# Design review: an antibody Fv against a Thiotrichaceae WGR domain protein

The binder covers a patch of β-strands and neighboring loops on a WGR domain-containing protein from Thiotrichaceae. Isoleucine and leucine side chains make part of this surface hydrophobic, with lysines, an arginine and an aspartate close by.

Target sequence: MIKIWINKKTRRHYTAHFQEDLLGDLILVQSWGSLDSGVGRIQKRLMQNKREGFLAVEAISRTRKKHKYTLINKEAKSGQ

Starting design: VH: EVQLVESGGGLVQPGGSLRLSCAASGFTLKPFDIHWVRQAPGKGLEWVAVVLPRFDITNYADSVKGRFTISADTSKNTAYLQMNSLRAEDTAVYYCSRIGRSTPGAFAYWGQGTLVTVSS VL: DIQMTQSPSSLSASVGDRVTITCRASQDISDDLAWYQQKPGKAPKLLIYSADSLQSGVPSRFSGSRSGTDFTLTISSLQPEDFATYYCQQSYDPYFPTTFGQGTKVEIK

Structure prediction before any mutation:
């Protein structure tokens, strides 16, 4: 599952999703930047467990709302 | 200069299919959401669909969901609307549109439209 | 779904008149409302965005305002070229459904 937030006024994006590495560790992958550039920032954080991952995403969600971002899709759609 | 040019409209029987194209010039398509808006003869504007090519995100109006598919080919700088299972109520002029860089959520750029007629 | 109720459906006015068109949203939409002008056979033209911001190249006789969920387009002194149909549009929904009002036809008396 991927979450994508956009601030339409500033034209910035923010994304968050989880990966599982080869050891089974939960990794929170975050990325952000301008919609108008091809290159953004990526940050990966190791989560201790699923609960920490959930709380991290909820904190991101609150911060994105505070900064006027809109969640545009709770899941990425195959847009065919 | 930003331009959007629709093509692919025409006469089609109910149950038929058409593919509309929206050729973009004067800007790179990938970072912008592209919308389709339609207008039945003598009627108001109805939003149809959106694609945001950068994230391959799409959404549809309930009236077309399951029948229409919006897509983008960033290498051709073109968006598409595949329309299947067409009905008489789909008869309309179809516009593609883009928000302005400084006008969030508002369509600053419109094509001239392409007419789709669904008639027996 | 967010409903946009636009009124009146039509009006007749003379050149020089002050014209007021309203849209009411069925819920709070913040300032995420735009106004468009459409002439027969033409694509819509953006007039006002973000409730009260004038689009570049639009004459200053056009203005927008908001009071809660009520939005108003005002033409301070109607000109012959303002004879058209006007639409409001909300863009509040985080999943990108957007809705238009049903339109207001402005006719010369």
């Amino acid at each position: 599952m991927i979450k994508i937030w956009i601030n339409k006024k500033t034209r910035r994006h923010y994304t968050a999703h989880f990966q599982e590495d080869l050891l089974g560790d939960l990794i929170l992958v975050q990325s952000w930047g301008s919609l108008d550039s091809g290159v953004g920032r990526i940050q990966k954080r190791l989560m201790q467990n699923k609960r920490e991952g959930f709380l991290a995403v909820e904190a991101i969600s609150r911060t994105r709302k505070k900064h006027k971002y809109t969640l545009i899709n709770k899941e990425a759609k195959s847009g065919q | 200069e930003v331009q959007l040019v629709e093509s692919g409209g025409g006469l089609v029987q109910p149950g038929g299919s058409l593919r509309l194209s929206c050729a973009a010039s004067g800007f790179t398509l990938k970072p912008f959401d592209i919308h389709w808006v339609r207008q039945a003869p003598g009627k108001g504007l109805e939003w149809v669909a959106v694609v945001l090519p950068r994230f391959d995100i799409t959404n549809y109006a309930d009236s077309v969901k399951g029948r229409f598919t919006i897509s983008a080919d960033t290498s051709k700088n073109t968006a598409y609307l595949q329309m299947n299972s067409l009905r008489a109520e789909d008869t309309a002029v179809y516009y593609c549109s883009r928000i302005g860089r400084s006008t969030p959520g508002a369509f600053a750029y419109w094509g001239q439209g392409t007419l789709v007629t669904v008639s027996s | 779904d967010i409903q946009m109720t636009q009124s009146p459906s039509s009006l007749s006015a003379s050149v020089g008149d002050r014209v007021t068109i309203t849209c009411r949203a069925s819920q709070d939409i913040s300032d995420d409302l735009a106004w468009y002008q459409q002439k027969p056979g033409k694509a819509p033209k953006l007039l006002i965005y973000s409730a009260d911001s004038l689009q570049s190249g639009v004459p200053s006789r056009f203005s927008g305002s908001r009071s809660g969920t009520d939005f108003t387009l005002t033409i301070s002194s109607l000109q012959p070229e303002d004879f058209a149909t006007y639409y409001c549009q909300q863009s509040y929904d985080p999943y990108f459904p957007t809705t238009f009002g049903q339109g207001t036809k402005v006719e010369i008396k």

Residues are numbered sequentially along each chain, without an antibody numbering scheme. All structures and effects described here are computed predictions, and none has been checked by experiment.

At the start, heavy F55 in CDR-H2 rests against target I4, I6, H13, T15 and L35. Beside it, heavy R54 hydrogen bonds to target H13 and to the backbone of S34, L35 and S37. CDR-H1 meets target R11, while in CDR-H3 heavy R101 forms a salt bridge with target D36 and heavy P104 lies against target K8 and K9. Heavy I57 and light Y95 both touch target I72.

## Heavy I57V and light Y92K

Heavy I57V with light Y92K is predicted to improve binding, and this design becomes the running best. The smaller valine in CDR-H2 keeps its contact with target I72 but gives up N73. In CDR-L3, the lysine makes a backbone hydrogen bond to target K8, where the tyrosine has no stable partner. That bond may explain the gain, though neither edit is tried alone.

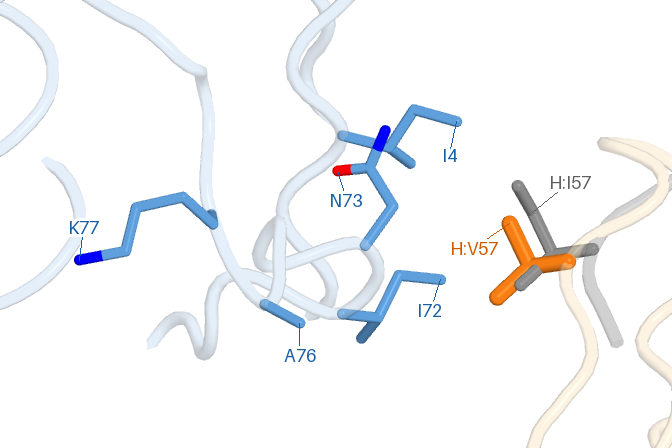
Heavy I57V near target I4, I72 and N73, with the old side chain gray, the new one orange and target residues blue. These views use one predicted model apiece and draw its polar contacts as dashes; the text counts only contacts that most of the models share.

## Heavy P31N and light D93N

Computed binding goes up with heavy P31N and light D93N, and both are carried forward. In CDR-H1, the asparagine retains the backbone hydrogen bond to target R11 and adds packing against L35. The light edit removes a negative charge and gains only a glancing contact with target T70. The improvement comes even though heavy R54 lets go of target H13 and S34.

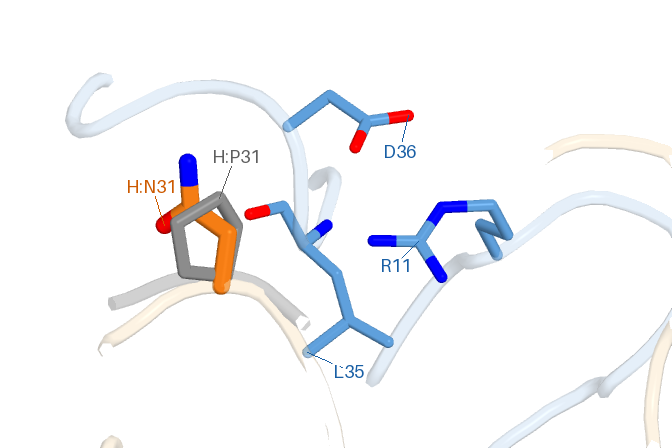
Heavy P31N beside target R11, L35 and D36.

## Heavy F32Y/D56E and light S91K

Heavy F32Y/D56E with light S91K is predicted to impair binding severely, and no reliable bound structure emerges. In the running best, heavy F32 leans on target R11, while heavy D56 and light S91 only graze target Q80 and K8, respectively. A hydroxyl could crowd the first site, or the new lysine could repel target K8, but the cause is unresolved.

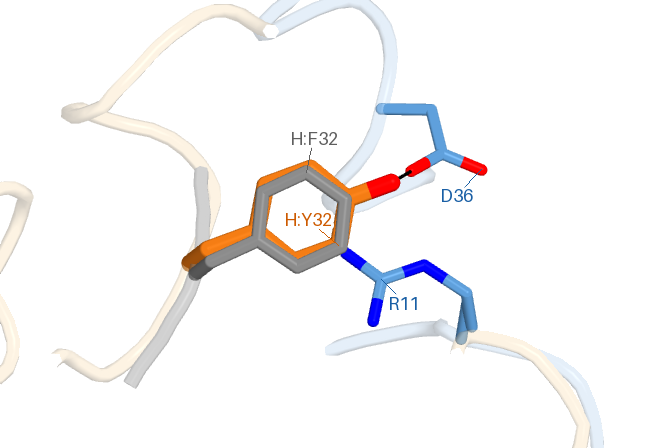
Heavy F32Y with target R11 and D36.

## Heavy R54K and light Y95L

Heavy R54K with light Y95L leaves computed binding about the same, so the running best stands. Lysine, another long, positive hydrogen-bond donor, reproduces the arginine's bonds to the backbone of target L35 and S37. Leucine in CDR-L3 keeps the tyrosine's contact with target I72 but loses I6, and light P94 picks up target T70.

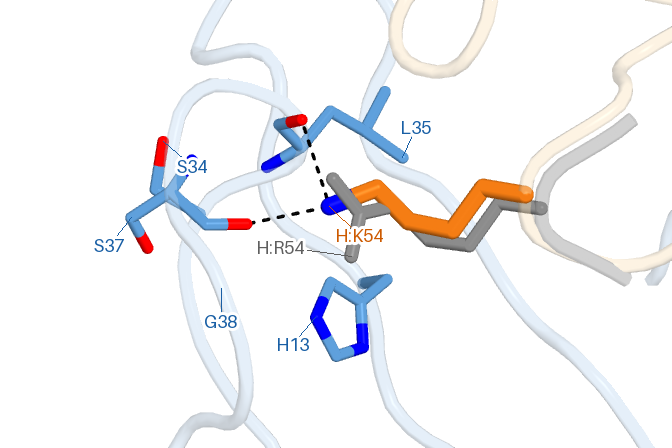
Heavy R54K near target H13, L35 and S37.

## Heavy N31Y/L52F/P104Q

The modelled interaction gets weaker with heavy N31Y/L52F/P104Q. Heavy Y31 keeps the backbone bond to target R11 but trades L35 for S37 and G38. Heavy F52 presses on target I6 and L35, where leucine only brushes I6 and I72, and heavy Q104 adds a backbone bond to target K8. These added contacts do not explain the loss, although the binder shifts, perhaps to accommodate the larger side chains.

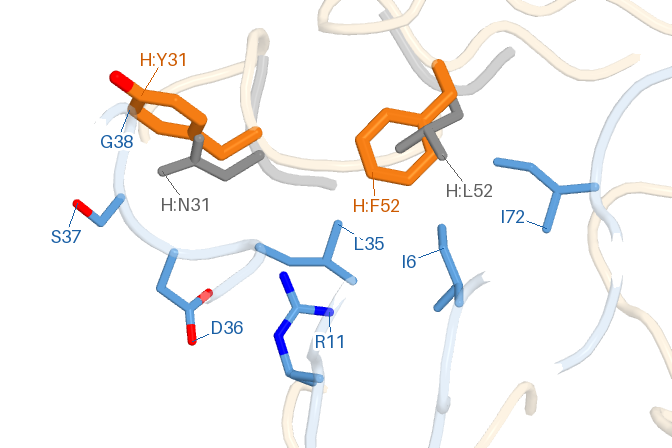
Heavy N31Y/L52F among target I6, R11, L35, S37 and G38.

## Heavy L52E and light N93E

Heavy L52E with light N93E is computed to be strongly unfavorable. The heavy-chain glutamate lies against target I6 and I72, hydrophobic neighbors that probably compensate poorly for stripping water from a carboxylate. The light edit exchanges a faint contact with target T70 for one with K74. The binder moves, and light K92 loses its backbone bond to target K8.

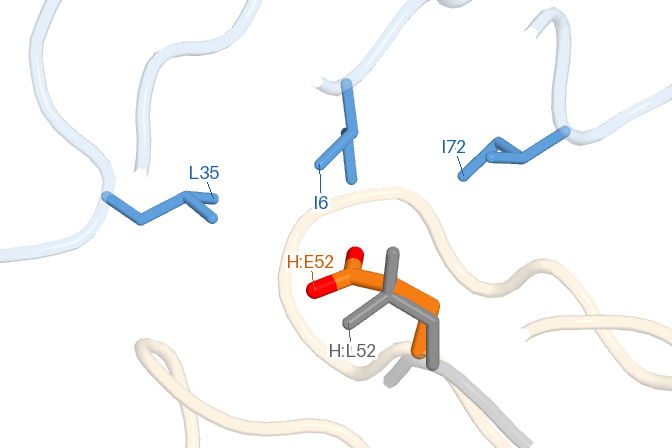
Heavy L52E with target I6, L35 and I72.

## Heavy V57L and light D32P/Y95R

With heavy V57L and light D32P/Y95R, computed binding goes down sharply, and the binder cannot be placed with confidence. Proline in CDR-L1 removes the carboxylate that pairs with target K8 in the running best. Arginine brings charge to where light Y95 covers target I6 and I72, and leucine enlarges the heavy residue touching that same I72. Any of these could contribute.

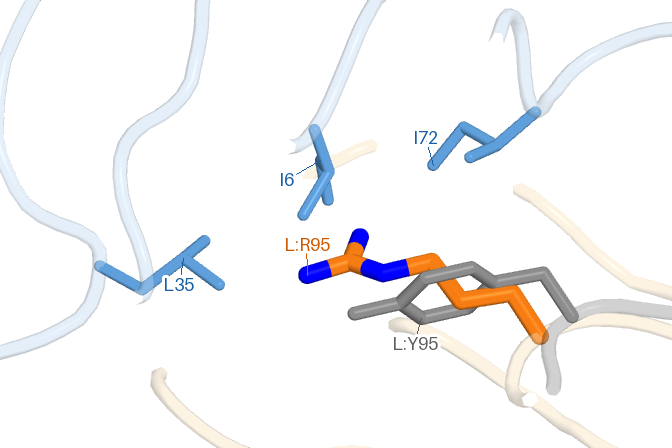
Light Y95R laid onto the earlier design's pose, near target I6, L35 and I72.

## Heavy F55M and light D32Q

Heavy F55M with light D32Q makes the modelled interaction much weaker, leaving no dependable pose. Flexible methionine replaces a flat ring seated on target I4, H13 and T15, and neutral glutamine cannot preserve the salt bridge from light D32 to target K8. Either the lost shape or the lost charge could be responsible.

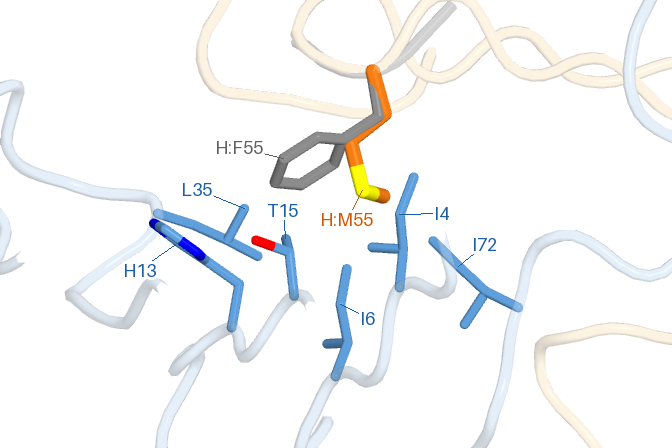
Heavy F55M superimposed on the earlier design's pose, with target I4, H13 and T15.

## Heavy N31V/F55W and light F96Y

Heavy N31V/F55W with light F96Y is predicted to impair binding. Valine holds the backbone bond to target R11 but loses L35, which tryptophan adds to the contacts of heavy F55. Light Y96 still covers target I72 and K74, and also reaches L71 and bonds to the K74 backbone. The contacts offer no clear reason for the decline.

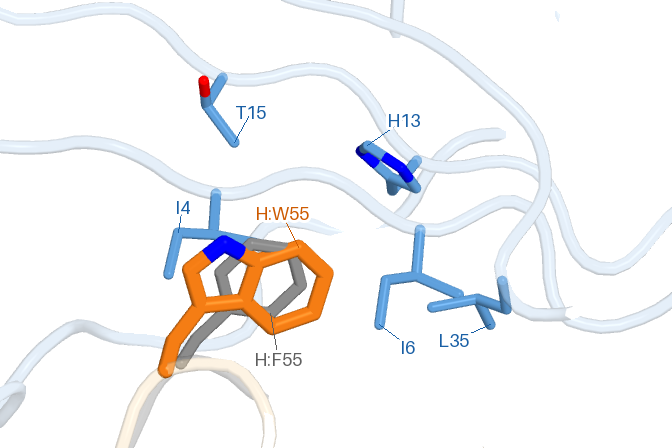
Heavy F55W with target I4, H13, T15 and L35.

## Heavy D56N/A108L and light P97G

Heavy D56N/A108L with light P97G is predicted to improve binding greatly, and all three edits enter the running best. None of the new residues, in CDR-H2, CDR-H3 and CDR-L3 respectively, holds a lasting target contact. Of the old ones, only heavy D56 even skims the target, at Q80.

The effect therefore seems indirect. The binder settles differently, so that heavy F55 gains target I6 and L35 while leaving T15, light Y95 gains target K8, and light F96 leaves target K74. Replacing rigid proline with glycine may let CDR-L3 relax, but the heavy edits could matter as much.

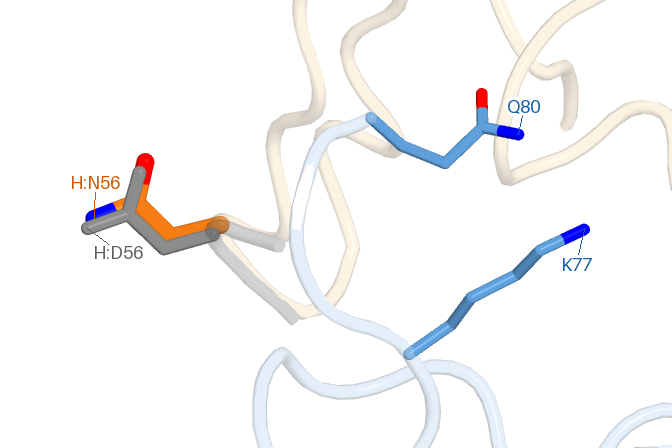
Heavy D56N with target K77 and Q80.

## Heavy R54K/I99V

The modelled interaction is essentially unchanged by heavy R54K/I99V, and the edits are not kept. Lysine again matches the arginine's bonds to the backbone of target L35 and S37. Valine in CDR-H3, like isoleucine, scarcely reaches target R11, and light F96 regains target K74 without evident benefit.

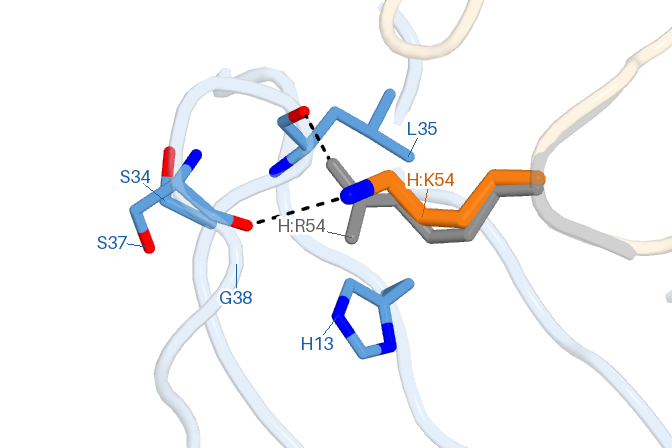
Heavy R54K beside target S34, L35 and S37.

## Heavy R54Y and light P94T

Computed binding goes down with heavy R54Y and light P94T. Tyrosine hydrogen bonds to target H13 and the S37 backbone but lacks the arginine's bond to the L35 backbone. Threonine gives up the proline's packing against target K8, and heavy F55 slips off target I6 and L35. These losses plausibly outweigh the new contacts.

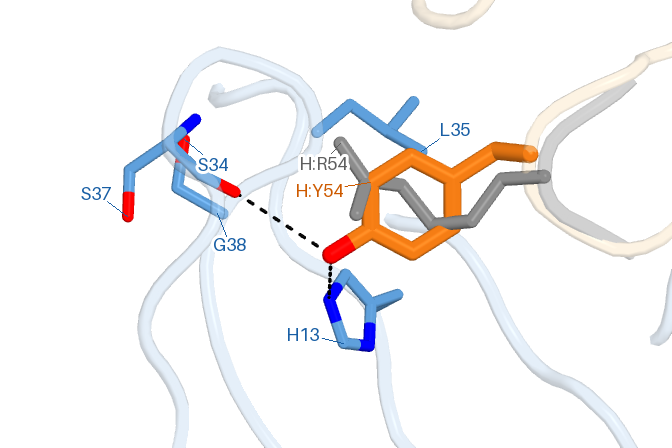
Heavy R54Y near target H13, L35 and S37.

## Heavy F55Q and light Y95H

Heavy F55Q with light Y95H is computed to be highly unfavorable, and yields no trustworthy complex. In the running best, heavy F55 covers target I4, I6, H13 and L35, and light Y95 covers target I6, K8 and I72. Smaller, more polar side chains probably suit this largely hydrophobic surface poorly.

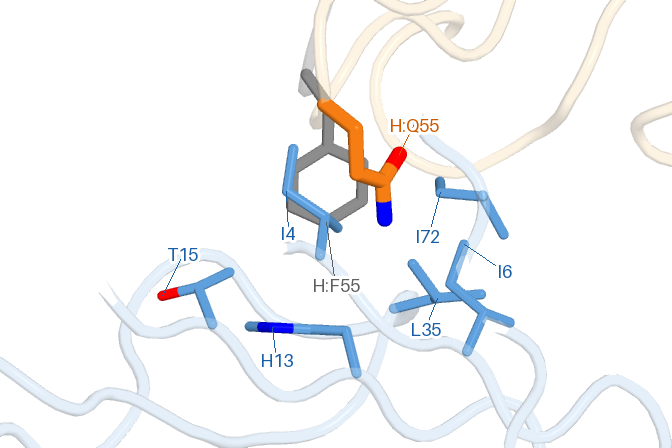
Heavy F55Q placed on the earlier design's pose, with target I4, I6, H13 and L35.

## Light S30D/N93D/G97A

The modelled interaction gets far weaker with light S30D/N93D/G97A. Light positions 30 and 97 have no stable target contact before or after, while light D93 swaps a marginal contact with target T70 for a backbone bond to K8. However, the binder shifts, and target K8 loses its salt bridge to light D32, its bond to light K92 and its packing with heavy P104. Disruption of that network is a likely cause.

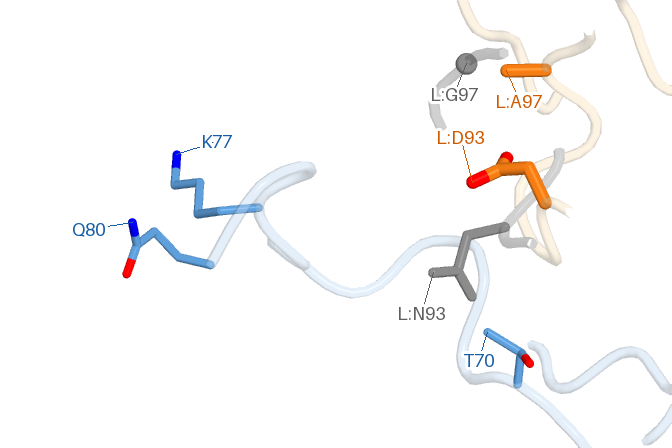
Light N93D/G97A with target T70, K77 and Q80.

## Heavy L52I/V57M

Heavy L52I/V57M is predicted to impair binding greatly, and the bound arrangement becomes uncertain. Before the edits, heavy L52 just reaches target I6 and I72, and heavy V57 sits against target I72 and N73. Both replacements are hydrophobic too, which suggests a problem of branching or length in CDR-H2.

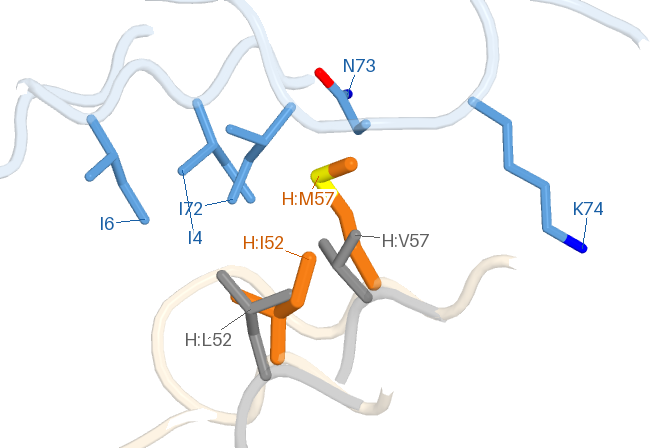
Heavy L52I/V57M overlaid on the earlier design's pose, near target I6, I72 and N73.

## Heavy F55P and light N93F

Computed binding drops steeply with heavy F55P and light N93F, and no convincing pose is found. Proline removes the ring that covers target I4, I6, H13 and L35, and may also distort CDR-H2. This seems the likelier cause, since light N93 hardly meets target T70, though a bulky ring there could also interfere.

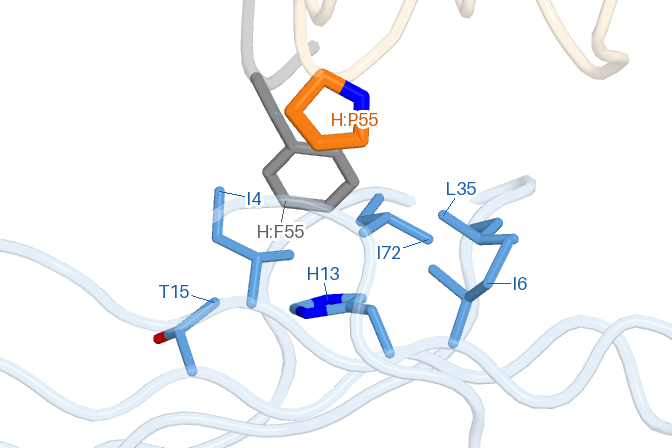
Heavy F55P with target I4, I6, H13 and L35.

## Heavy R54H and light G97L

Heavy R54H with light G97L is computed to be unfavorable. Histidine still touches target L35 but loses the bonds to the L35 and S37 backbone, perhaps for lack of reach. Light L97, like glycine, has no steady partner on the target. Elsewhere, heavy F55 loses target I6 and L35, and light F96 loses target I72.

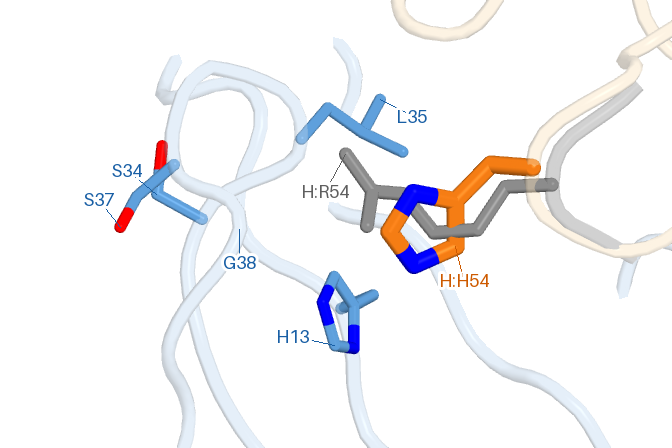
Heavy R54H beside target H13, L35 and S37.

## Heavy T58Y/R101H

Heavy T58Y/R101H weakens the modelled interaction. Heavy position 58 makes no sustained target contact with either side chain. Histidine at heavy 101 removes a positive charge close to target R11, but replaces the salt bridge to target D36 with a hydrogen bond. The ion pair may be worth more than the repulsion costs, although the tyrosine's share is unknown.

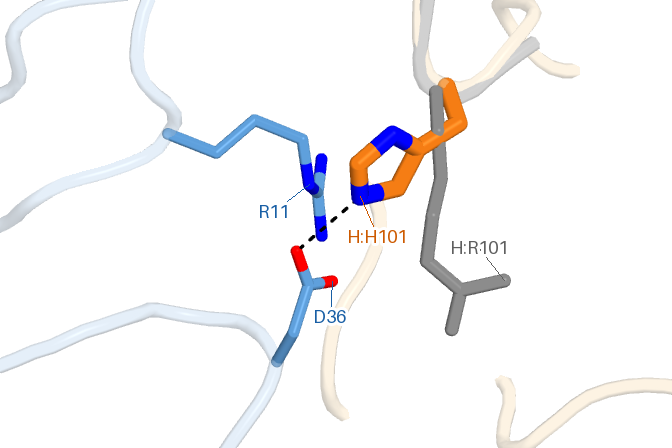
Heavy R101H with target R11 and D36.

## Heavy P31N/D56N/I57V/A108L and light Y92K/D93N/P97G

The best design overall carries these seven edits. Its interface is modelled with confidence, and its predicted binding is far stronger than that of the starting design.

Final design: VH: EVQLVESGGGLVQPGGSLRLSCAASGFTLKNFDIHWVRQAPGKGLEWVAVVLPRFNVTNYADSVKGRFTISADTSKNTAYLQMNSLRAEDTAVYYCSRIGRSTPGAFLYWGQGTLVTVSS VL: DIQMTQSPSSLSASVGDRVTITCRASQDISDDLAWYQQKPGKAPKLLIYSADSLQSGVPSRFSGSRSGTDFTLTISSLQPEDFATYYCQQSKNPYFGTTFGQGTKVEIK

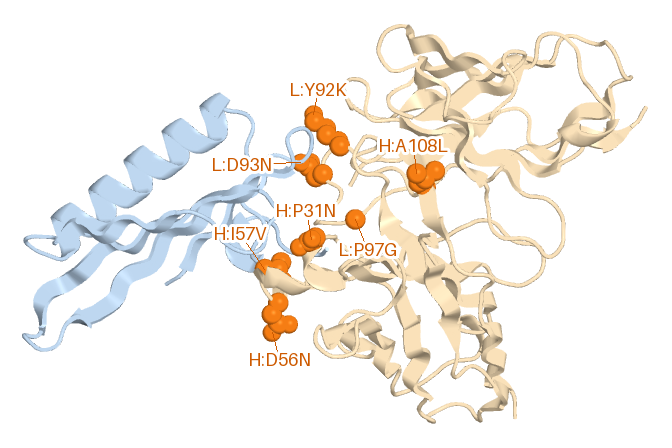
The whole final complex, with the target pale blue, the binder pale orange and side chains that differ from the start as orange spheres.

The predictions favor hydrophobic cover for target I4, I6, L35 and I72, supplied by phenylalanine at heavy 55, compact valine at heavy 57, and light Y95 and F96. Leucine appears tolerated at light 95. They also favor surrounding target K8 with a carboxylate at light 32, backbone bonds from light S91 and K92, and packing from light P94, light Y95 and heavy P104.

The backbone of target L35 and S37 is best served in the models by a long, positive donor at heavy 54, either arginine or lysine. Target D36 pairs with heavy R101, while heavy N31 and F32 hold target R11. Heavy N56, heavy L108 and light G97 are favored as a set, despite lacking direct contacts.

The predictions argue against replacing heavy F55, putting charge against the target's isoleucines, reshaping heavy L52, enlarging heavy V57 or light G97, and removing the charge of light D32. Each of these cautions comes from combined edits, so the cost of any single one remains an inference.